Mutational analysis of a minibinder against an archaeal leucine-rich repeat protein

The target was a leucine-rich repeat domain-containing protein from an Altiarchaeales archaeon.

Target sequence: MKTVSPDDARGLILSGKAPSGLHVEGYLYLHGCTSINSLPEGLHVGGYLYLVGCTSLKSLPEGMHVRGSLYLFKCTSLKRLPYSIHVGGSILCDPELIENLPYEDLPLYMGLKWDNQKTFDKRLEGAL

Starting binder sequence: QKTERERNDEIIDKVVHKMNIMVYNEMKDMTEEEIKKEAKKLEKEAKDILKKRNLTPLQREFLEDVLEEVLELVEERLEELKQ

Here is the predicted structure of the unmutated complex.
Amino acid sequence: MKTVSPDDARGLILSGKAPSGLHVEGYLYLHGCTSINSLPEGLHVGGYLYLVGCTSLKSLPEGMHVRGSLYLFKCTSLKRLPYSIHVGGSILCDPELIENLPYEDLPLYMGLKWDNQKTFDKRLEGAL
Amino acid sequence: QKTERERNDEIIDKVVHKMNIMVYNEMKDMTEEEIKKEAKKLEKEAKDILKKRNLTPLQREFLEDVLEEVLELVEERLEELKQ
């Protein structure tokens, strides 16, 4: 496991050189990075992860761990969440992301906190 | 226990959270007057942080970038409401 500063992590991710299991010491700011298609598997962020406006991001990595909140507004290409994800704070996202999650996946996310919790609860209720 | 950088990250996150919630979730249901009032409040809060806190260059750039985007979205919404 390699622990790096936020600046170093940003550089590794933007250059495509971030290893699996990258551990970021603190907050990771990647807002508006339209060139990013994916993040390293097992990414661990010790603070908050800000991905607002990452319009080319198609998926989040399996085993992702964010100690703080996860910001996903305007991630317009993101259609699914990983099966294994930990978010210590809240997930902030467009309601469309929640509305489009596969019904079979919803129970996996019952332990997460959502900024639009009512939207998630309504989706989960309809799937049960 | 917490460093100055870590404390500043938490403070920045709180205002960024409020700004994001306003413009991406709440603003569609707000009146023009409510939008102006809340936007002015959040802008002042963000600018106070920028003025008063010893931010790293990355922290400063991040908060400035978010504030600029938020204010653009507010102006777009206010223009929509005039039409």
């Amino acid at each position: 496991m390699k622990t790096v500063s936020p600046d170093d992590a940003r550089g590794l991710i933007l250059s495509g050189k971030a290893p699996s299991g990258l551990h970021v010491e603190g907050y990771l700011y990647l807002h508006g990075c339209t060139s990013i298609n994916s993040l390293p598997e097992g990414l661990h962020v010790g603070g908050y992860l800000y991905l607002v406006g990452c319009t080319s991001l198609k998926s989040l990595p399996e085993g992702m761990h964010v100690r703080g909140s996860l910001y996903l507004f305007k991630c317009t290409s993101l259609k699914r969440l990983p099966y294994s994800i930990h978010v210590g704070g809240s997930i902030l996202c467009d309601p469309e992301l929640i509305e489009n999650l596969p019904y079979e996946d919803l129970p996996l996310y019952m332990g997460l906190k959502w900024d639009n919790q009512k939207t998630f609860d309504k989706r989960l209720e309809g799937a049960l | 226990q917490k460093t100055e950088r870590e404390r500043n990250d938490e403070i920045i996150d709180k205002v960024v959270h409020k700004m994001n919630i306003m413009v991406y979730n709440e603003m569609k249901d707000m009146t023009e007057e409510e939008i102006k009032k809340e936007a002015k409040k959040l802008e002042k809060e963000a600018k106070d942080i920028l003025k008063k806190r010893n931010l790293t260059p990355l922290q400063r750039e991040f908060l400035e970038d978010v504030l600029e985007e938020v204010l653009e979205l507010v102006e777009e919404r206010l223009e929509e409401l005039k039409q």

All structures and binding effects described here were predicted by computation, not measured.

The first variant, L58Y in helix 3 of the binder, was predicted to strengthen binding. The leucine had only grazed target P6 and D7. The tyrosine packed against target P6, D7, R10 and Y29 and hydrogen-bonded to the backbone of Y27 and Y29. Its larger ring probably filled space that leucine left open, with the hydroxyl anchoring it to the main chain. This variant became the running best.

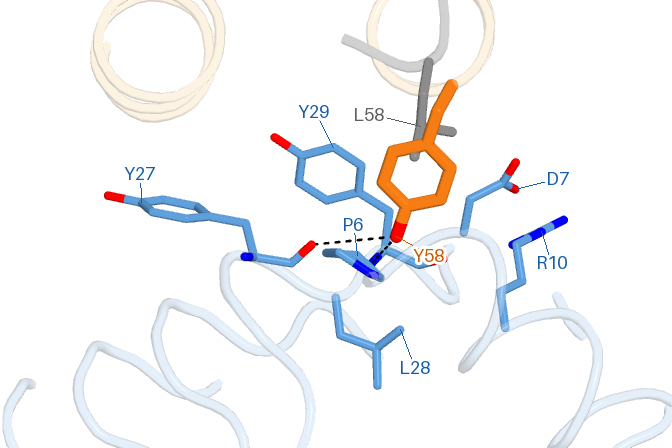
L58Y beside target P6, D7, R10, Y27 and Y29, with the old side chain gray, the new one orange and target residues blue. Throughout, dashed lines are the polar contacts of just the one model drawn; the discussion ignores those that don't recur across predictions.

Adding Y24F in helix 1 and E69Y in helix 3 raised predicted affinity again. Both positions kept their partners: target V52, F73 and K74 for residue 24, and target H31 for residue 69. Less polar side chains may have suited these patches, but the contacts did not show which mutation mattered. Both were carried forward.

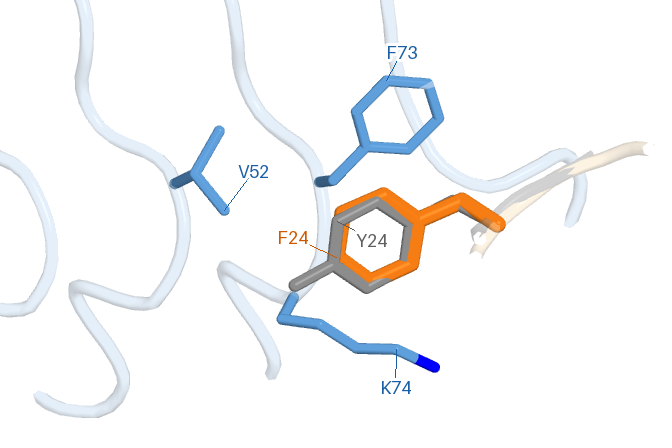
Y24F with target V52, F73 and K74.

N25W in helix 1 together with D65Q in helix 3 ranked worse than the running best. The tryptophan kept the asparagine's hydrogen bond to target D115 and added packing against F73, P95 and N116, while binder residue 65 stayed at the fringe of target H31. The contacts did not explain the decline, and neither mutation was kept.

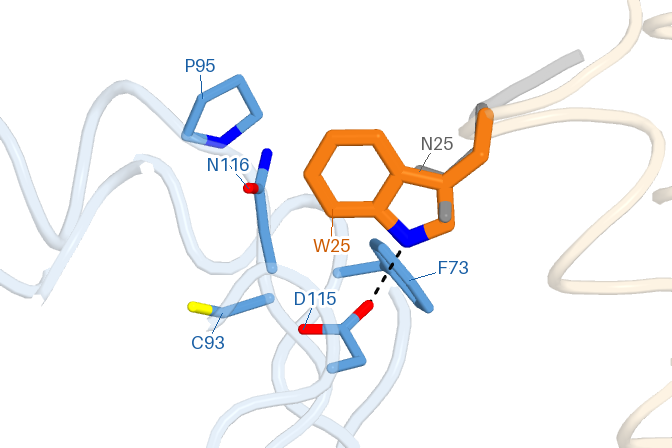
N25W among target F73, P95, D115 and N116.

The combination of H17Y in helix 1 and Y58F was predicted to be highly damaging. Binder residue 17 exchanged a hydrogen bond to target Y71 for packing against L92. Without a hydroxyl, binder F58 lost the bonds to the target backbone and lay against P6, D7 and Y27, no longer engaging R10 or Y29. Lost polar anchoring at either site could have been responsible.

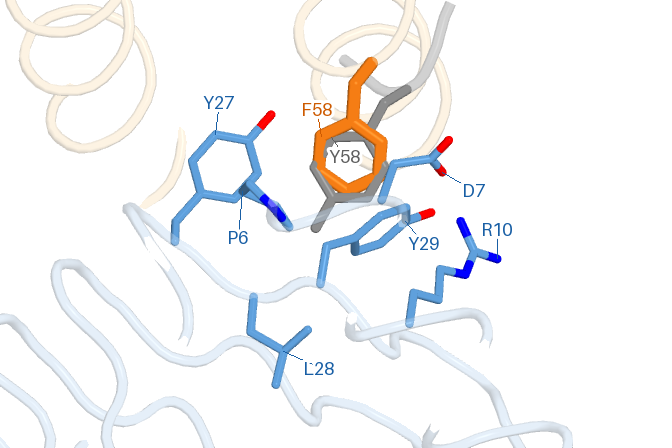
Y58F near target P6, D7, R10, Y27 and Y29.

With N20K alone, in helix 1, predicted affinity fell sharply. The asparagine had rested against target F73, whereas the lysine hydrogen-bonded to Y71 and formed a salt bridge with D115. The binder also shifted, and its D13 and V16 lost their interactions with target Y50. The long, charged side chain apparently gained its new partners at the expense of the fit along the helix.

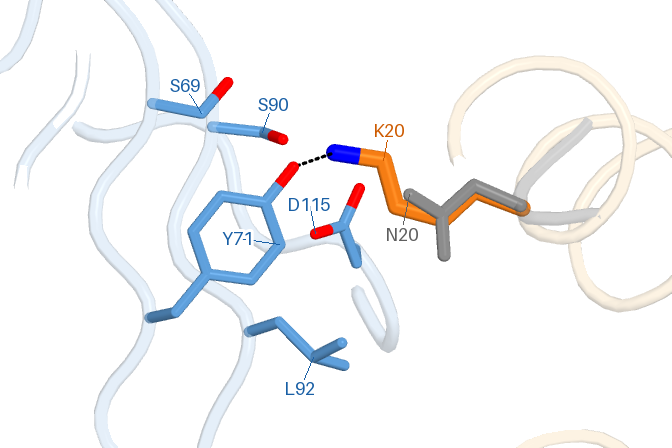
N20K with target Y71, L92 and D115, the old binder overlaid on the new pose.

D13E with M22F, both in helix 1, was predicted to be beneficial. Binder E13 kept the packing against target Y48 and the hydrogen bond to Y71, and now also packed against Y71, giving up the aspartate's contacts with Y27 and Y50. Binder N20 gained a hydrogen bond and packing with target Y50. Residue 22 had no lasting target contact in either form, which made D13E the likelier contributor, although it was not tested alone. Both mutations entered the running best.

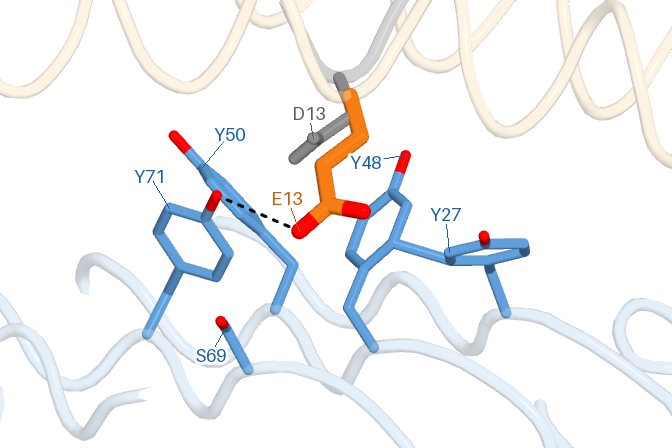
D13E among target Y27, Y48, Y50 and Y71.

The reversion E13D, paired with D65N, ranked far worse. The aspartate still met target Y48 and hydrogen-bonded to S69 and Y71, but no longer packed against Y71. Binder N65 lay against target Y29, while target R10 lost both its packing with binder Y58 and its salt bridge with binder E61. The shorter side chain at 13 or the disturbance around R10 could have accounted for the result.

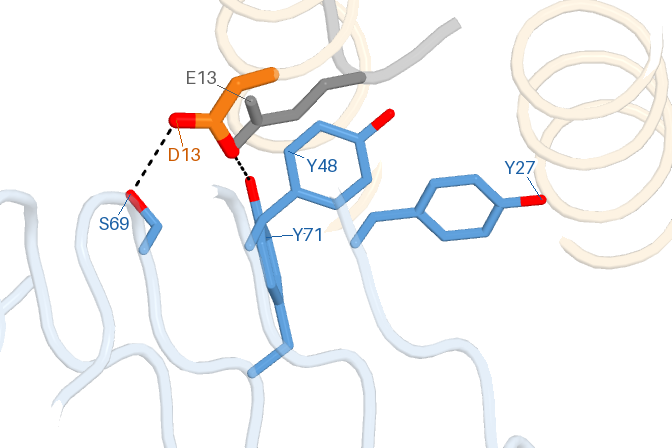
E13D beside target Y48, S69 and Y71.

R5N and D9I, early in helix 1, were together predicted to weaken binding greatly. Binder residue 5 lost a marginal contact with target E25, and residue 9 packed against target Y27 as before. These small changes did not explain so large an effect, though replacing charged residues may have altered electrostatics or helix stability.

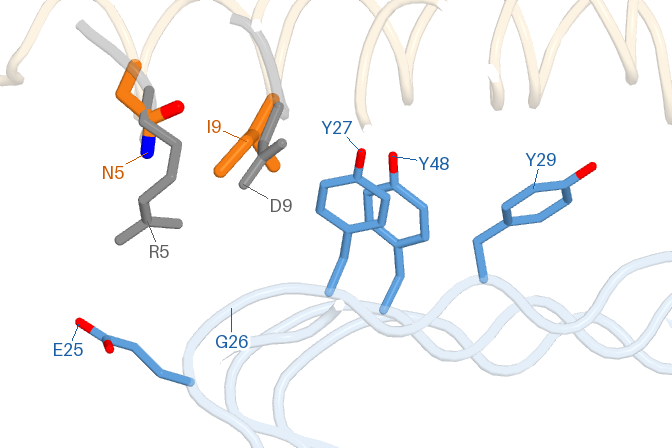
D9I and R5N near target E25, Y27 and Y29.

A variant carrying E13Y and N20Q was predicted to be strongly deleterious. Binder Y13 retained target Y48 but lost both the packing and the hydrogen bond with Y71. Binder Q20 still bonded to target Y50, yet packed against Y71 in place of F73. Either enlarged side chain may have fitted this row of aromatic residues less well.

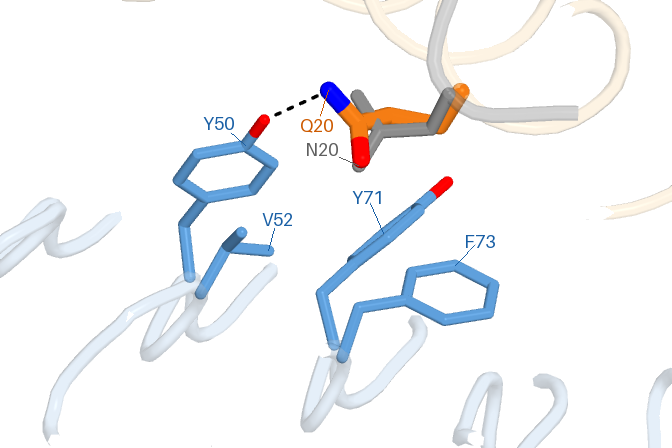
N20Q with target Y50, Y71 and F73.

Predicted affinity dropped steeply with R5I and I21F in helix 1. Binder R5 had been in glancing contact with target E25, and binder I21 with target L92 and D115; neither replacement engaged the target consistently. The contacts offered little explanation. Both variants that removed R5 fared badly, hinting at a role for its charge, but each carried a second mutation.

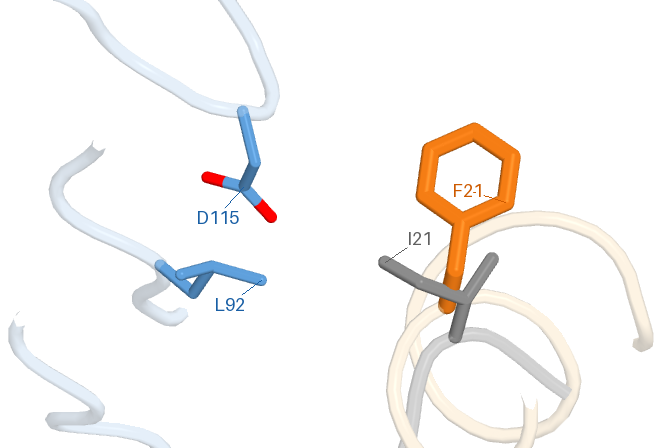
I21F near target L92 and D115.

Y58F combined with V66L, both in helix 3, ranked far below the running best. The phenylalanine preserved the packing against target P6, D7, R10 and Y29 but could not hydrogen-bond to the Y29 backbone. Binder residue 66 stayed against target Y50. The missing hydroxyl was a plausible cause, although the extra bulk of leucine could also have contributed.

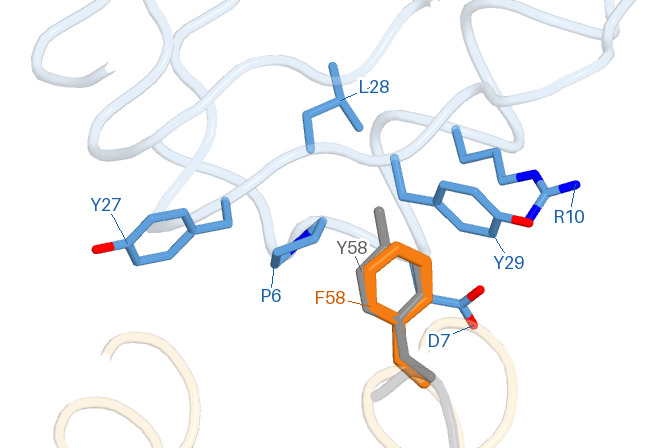
Y58F beside target P6, D7, R10 and Y29.

The adjacent helix 3 mutations E61D and F62R were predicted to be severely damaging. Shortening binder residue 61 removed its salt bridge with target R10. Binder F62 had packed against target Y29, Y48 and Y50, whereas the arginine kept only Y29 and brought a positive charge close to R10. The pair probably replaced attraction with repulsion while also sacrificing aromatic packing.

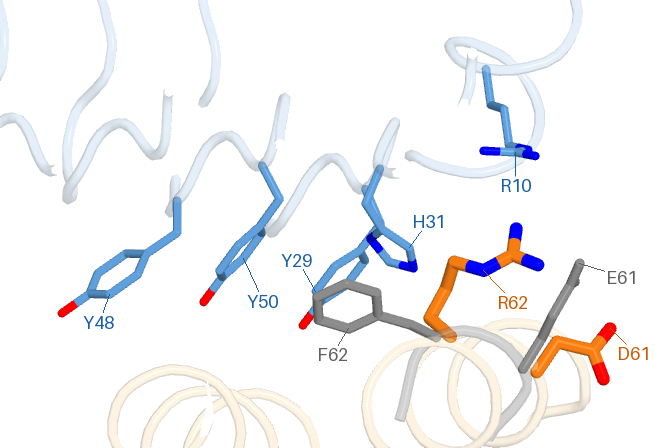
F62R and E61D with target R10, Y29, Y48 and Y50.

On its own, E13F was predicted to be neutral. The ring gave up the hydrogen bond to target Y71 but spread across Y27, Y29, Y48, Y50 and Y71, and binder H17 picked up a bond to target Y71. Broader packing and this replacement bond seemed to offset the loss, suggesting that position 13 did not require a negative charge. The running best retained E13.

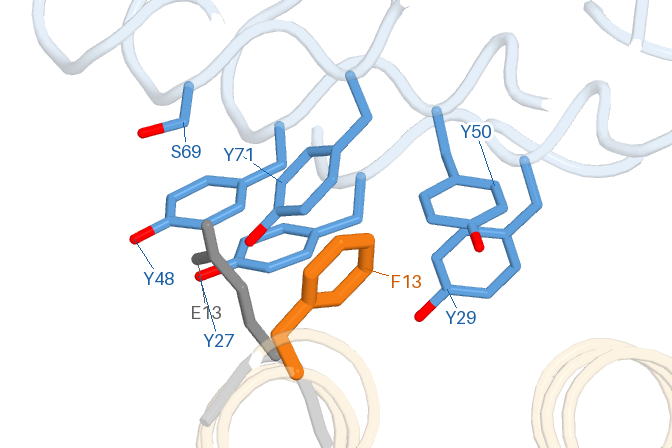
E13F among target Y27, Y29, Y48, Y50 and Y71.

V16I in helix 1, together with the reversion Y58L, was predicted to weaken binding. Binder residue 16 remained against target Y50. The leucine contacted target P6, D7 and Y27, with a hydrogen bond from its own backbone to Y27, but lacked the tyrosine's interactions with R10 and Y29. This agreed with the earlier gain from L58Y, though an effect of V16I could not be excluded.

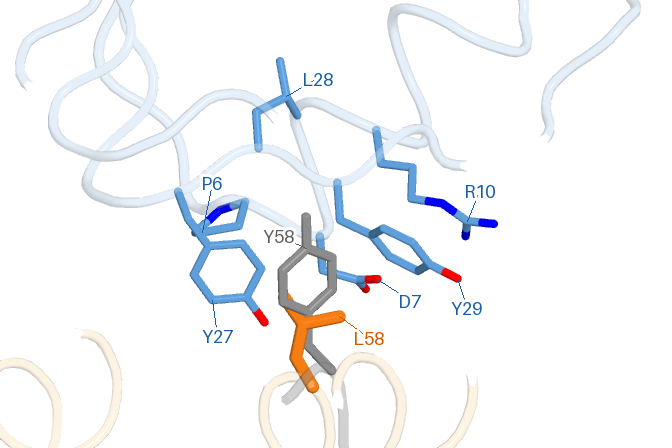
Y58L near target P6, D7, R10, Y27 and Y29.

When E13D was combined with F24L, the design ranked far worse. No reliable binding arrangement was predicted, so new contacts could not be assigned. In the running best, binder E13 had engaged target Y48 and Y71, and binder F24 had covered target V52, F73 and K74. Shrinking both side chains may have loosened helix 1 at separate points.

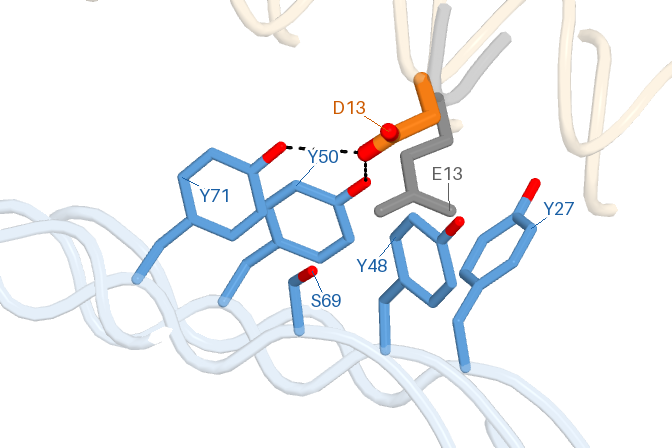
E13D with target Y27, Y48, Y50 and Y71.

Pairing E13F with F24T lowered predicted affinity greatly. Binder F13 packed against target Y27, Y48 and Y71, while the threonine kept F73 but lost V52 and K74. The hydrogen bond from binder N25 to target D115 also disappeared. Because E13F alone had been tolerated, F24T was the probable cause, its small side chain apparently unable to span the patch.

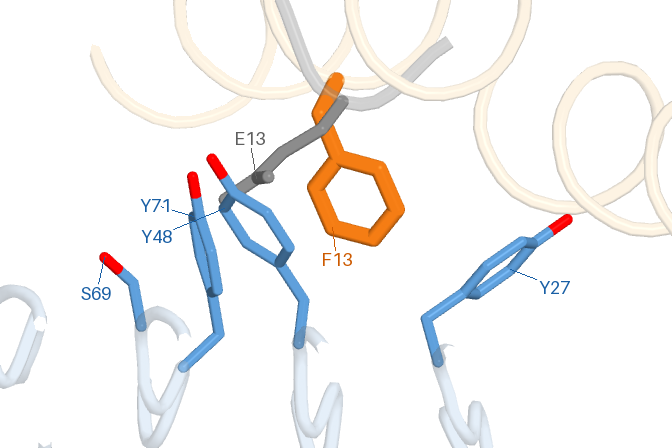
E13F beside target Y27, Y48 and Y71.

The single mutation I21Y ranked worse than the running best. Isoleucine had brushed target L92 and D115, and tyrosine retained only a faint contact with D115. The ring thus added bulk at the edge of the interface without finding a partner, although such weak contacts left the cause of the decline uncertain.

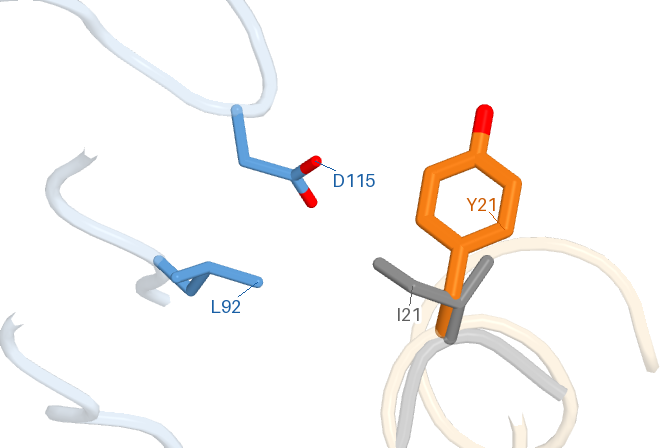
I21Y near target L92 and D115.

The best design overall carried D13E, M22F, Y24F, L58Y and E69Y. It ranked far better than the starting binder, and its interface was predicted with confidence.

Final binder sequence: QKTERERNDEIIEKVVHKMNIFVFNEMKDMTEEEIKKEAKKLEKEAKDILKKRNLTPYQREFLEDVLEYVLELVEERLEELKQ

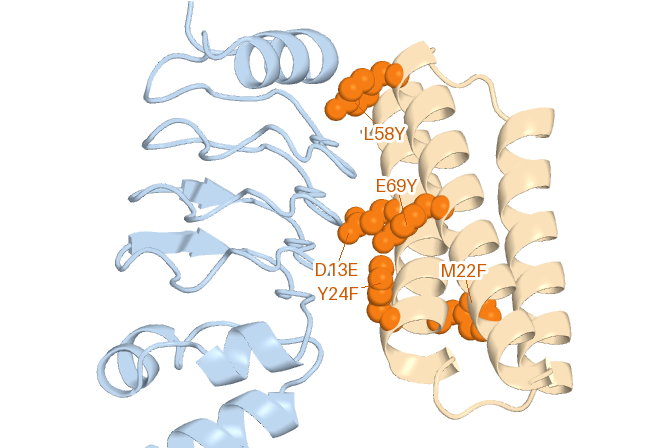
The final complex, with the target pale blue, the binder pale orange and side chains that differ from the start shown as orange spheres.

Taken together, the predictions favored a binder that covered the target's tyrosine-rich surface with helices 1 and 3. On helix 3, the clearest preference was for tyrosine at 58, with its ring against target P6, D7, R10 and Y29 and a hydrogen bond to the Y29 backbone. The favored arrangement also had an acid at 61 long enough to reach target R10, an aromatic ring at 62 against target Y29, Y48 and Y50, valine at 66 on target Y50, and tyrosine at 69 on target H31, although these positions were only changed in pairs.

On helix 1, the predictions favored glutamate or phenylalanine at 13, packed against target Y48 and Y71, a compact asparagine at 20 bonded to target Y50, and an aromatic ring at 24 across target V52, F73 and K74. Binder D9, V16 and N25 supported these through target Y27, Y50 and D115, respectively. Lysine at 20 and tyrosine at 21 were disfavored individually. Paired mutations also argued against losing the hydroxyl at 58, shrinking residue 24, replacing binder R5 or placing positive charge beside target R10.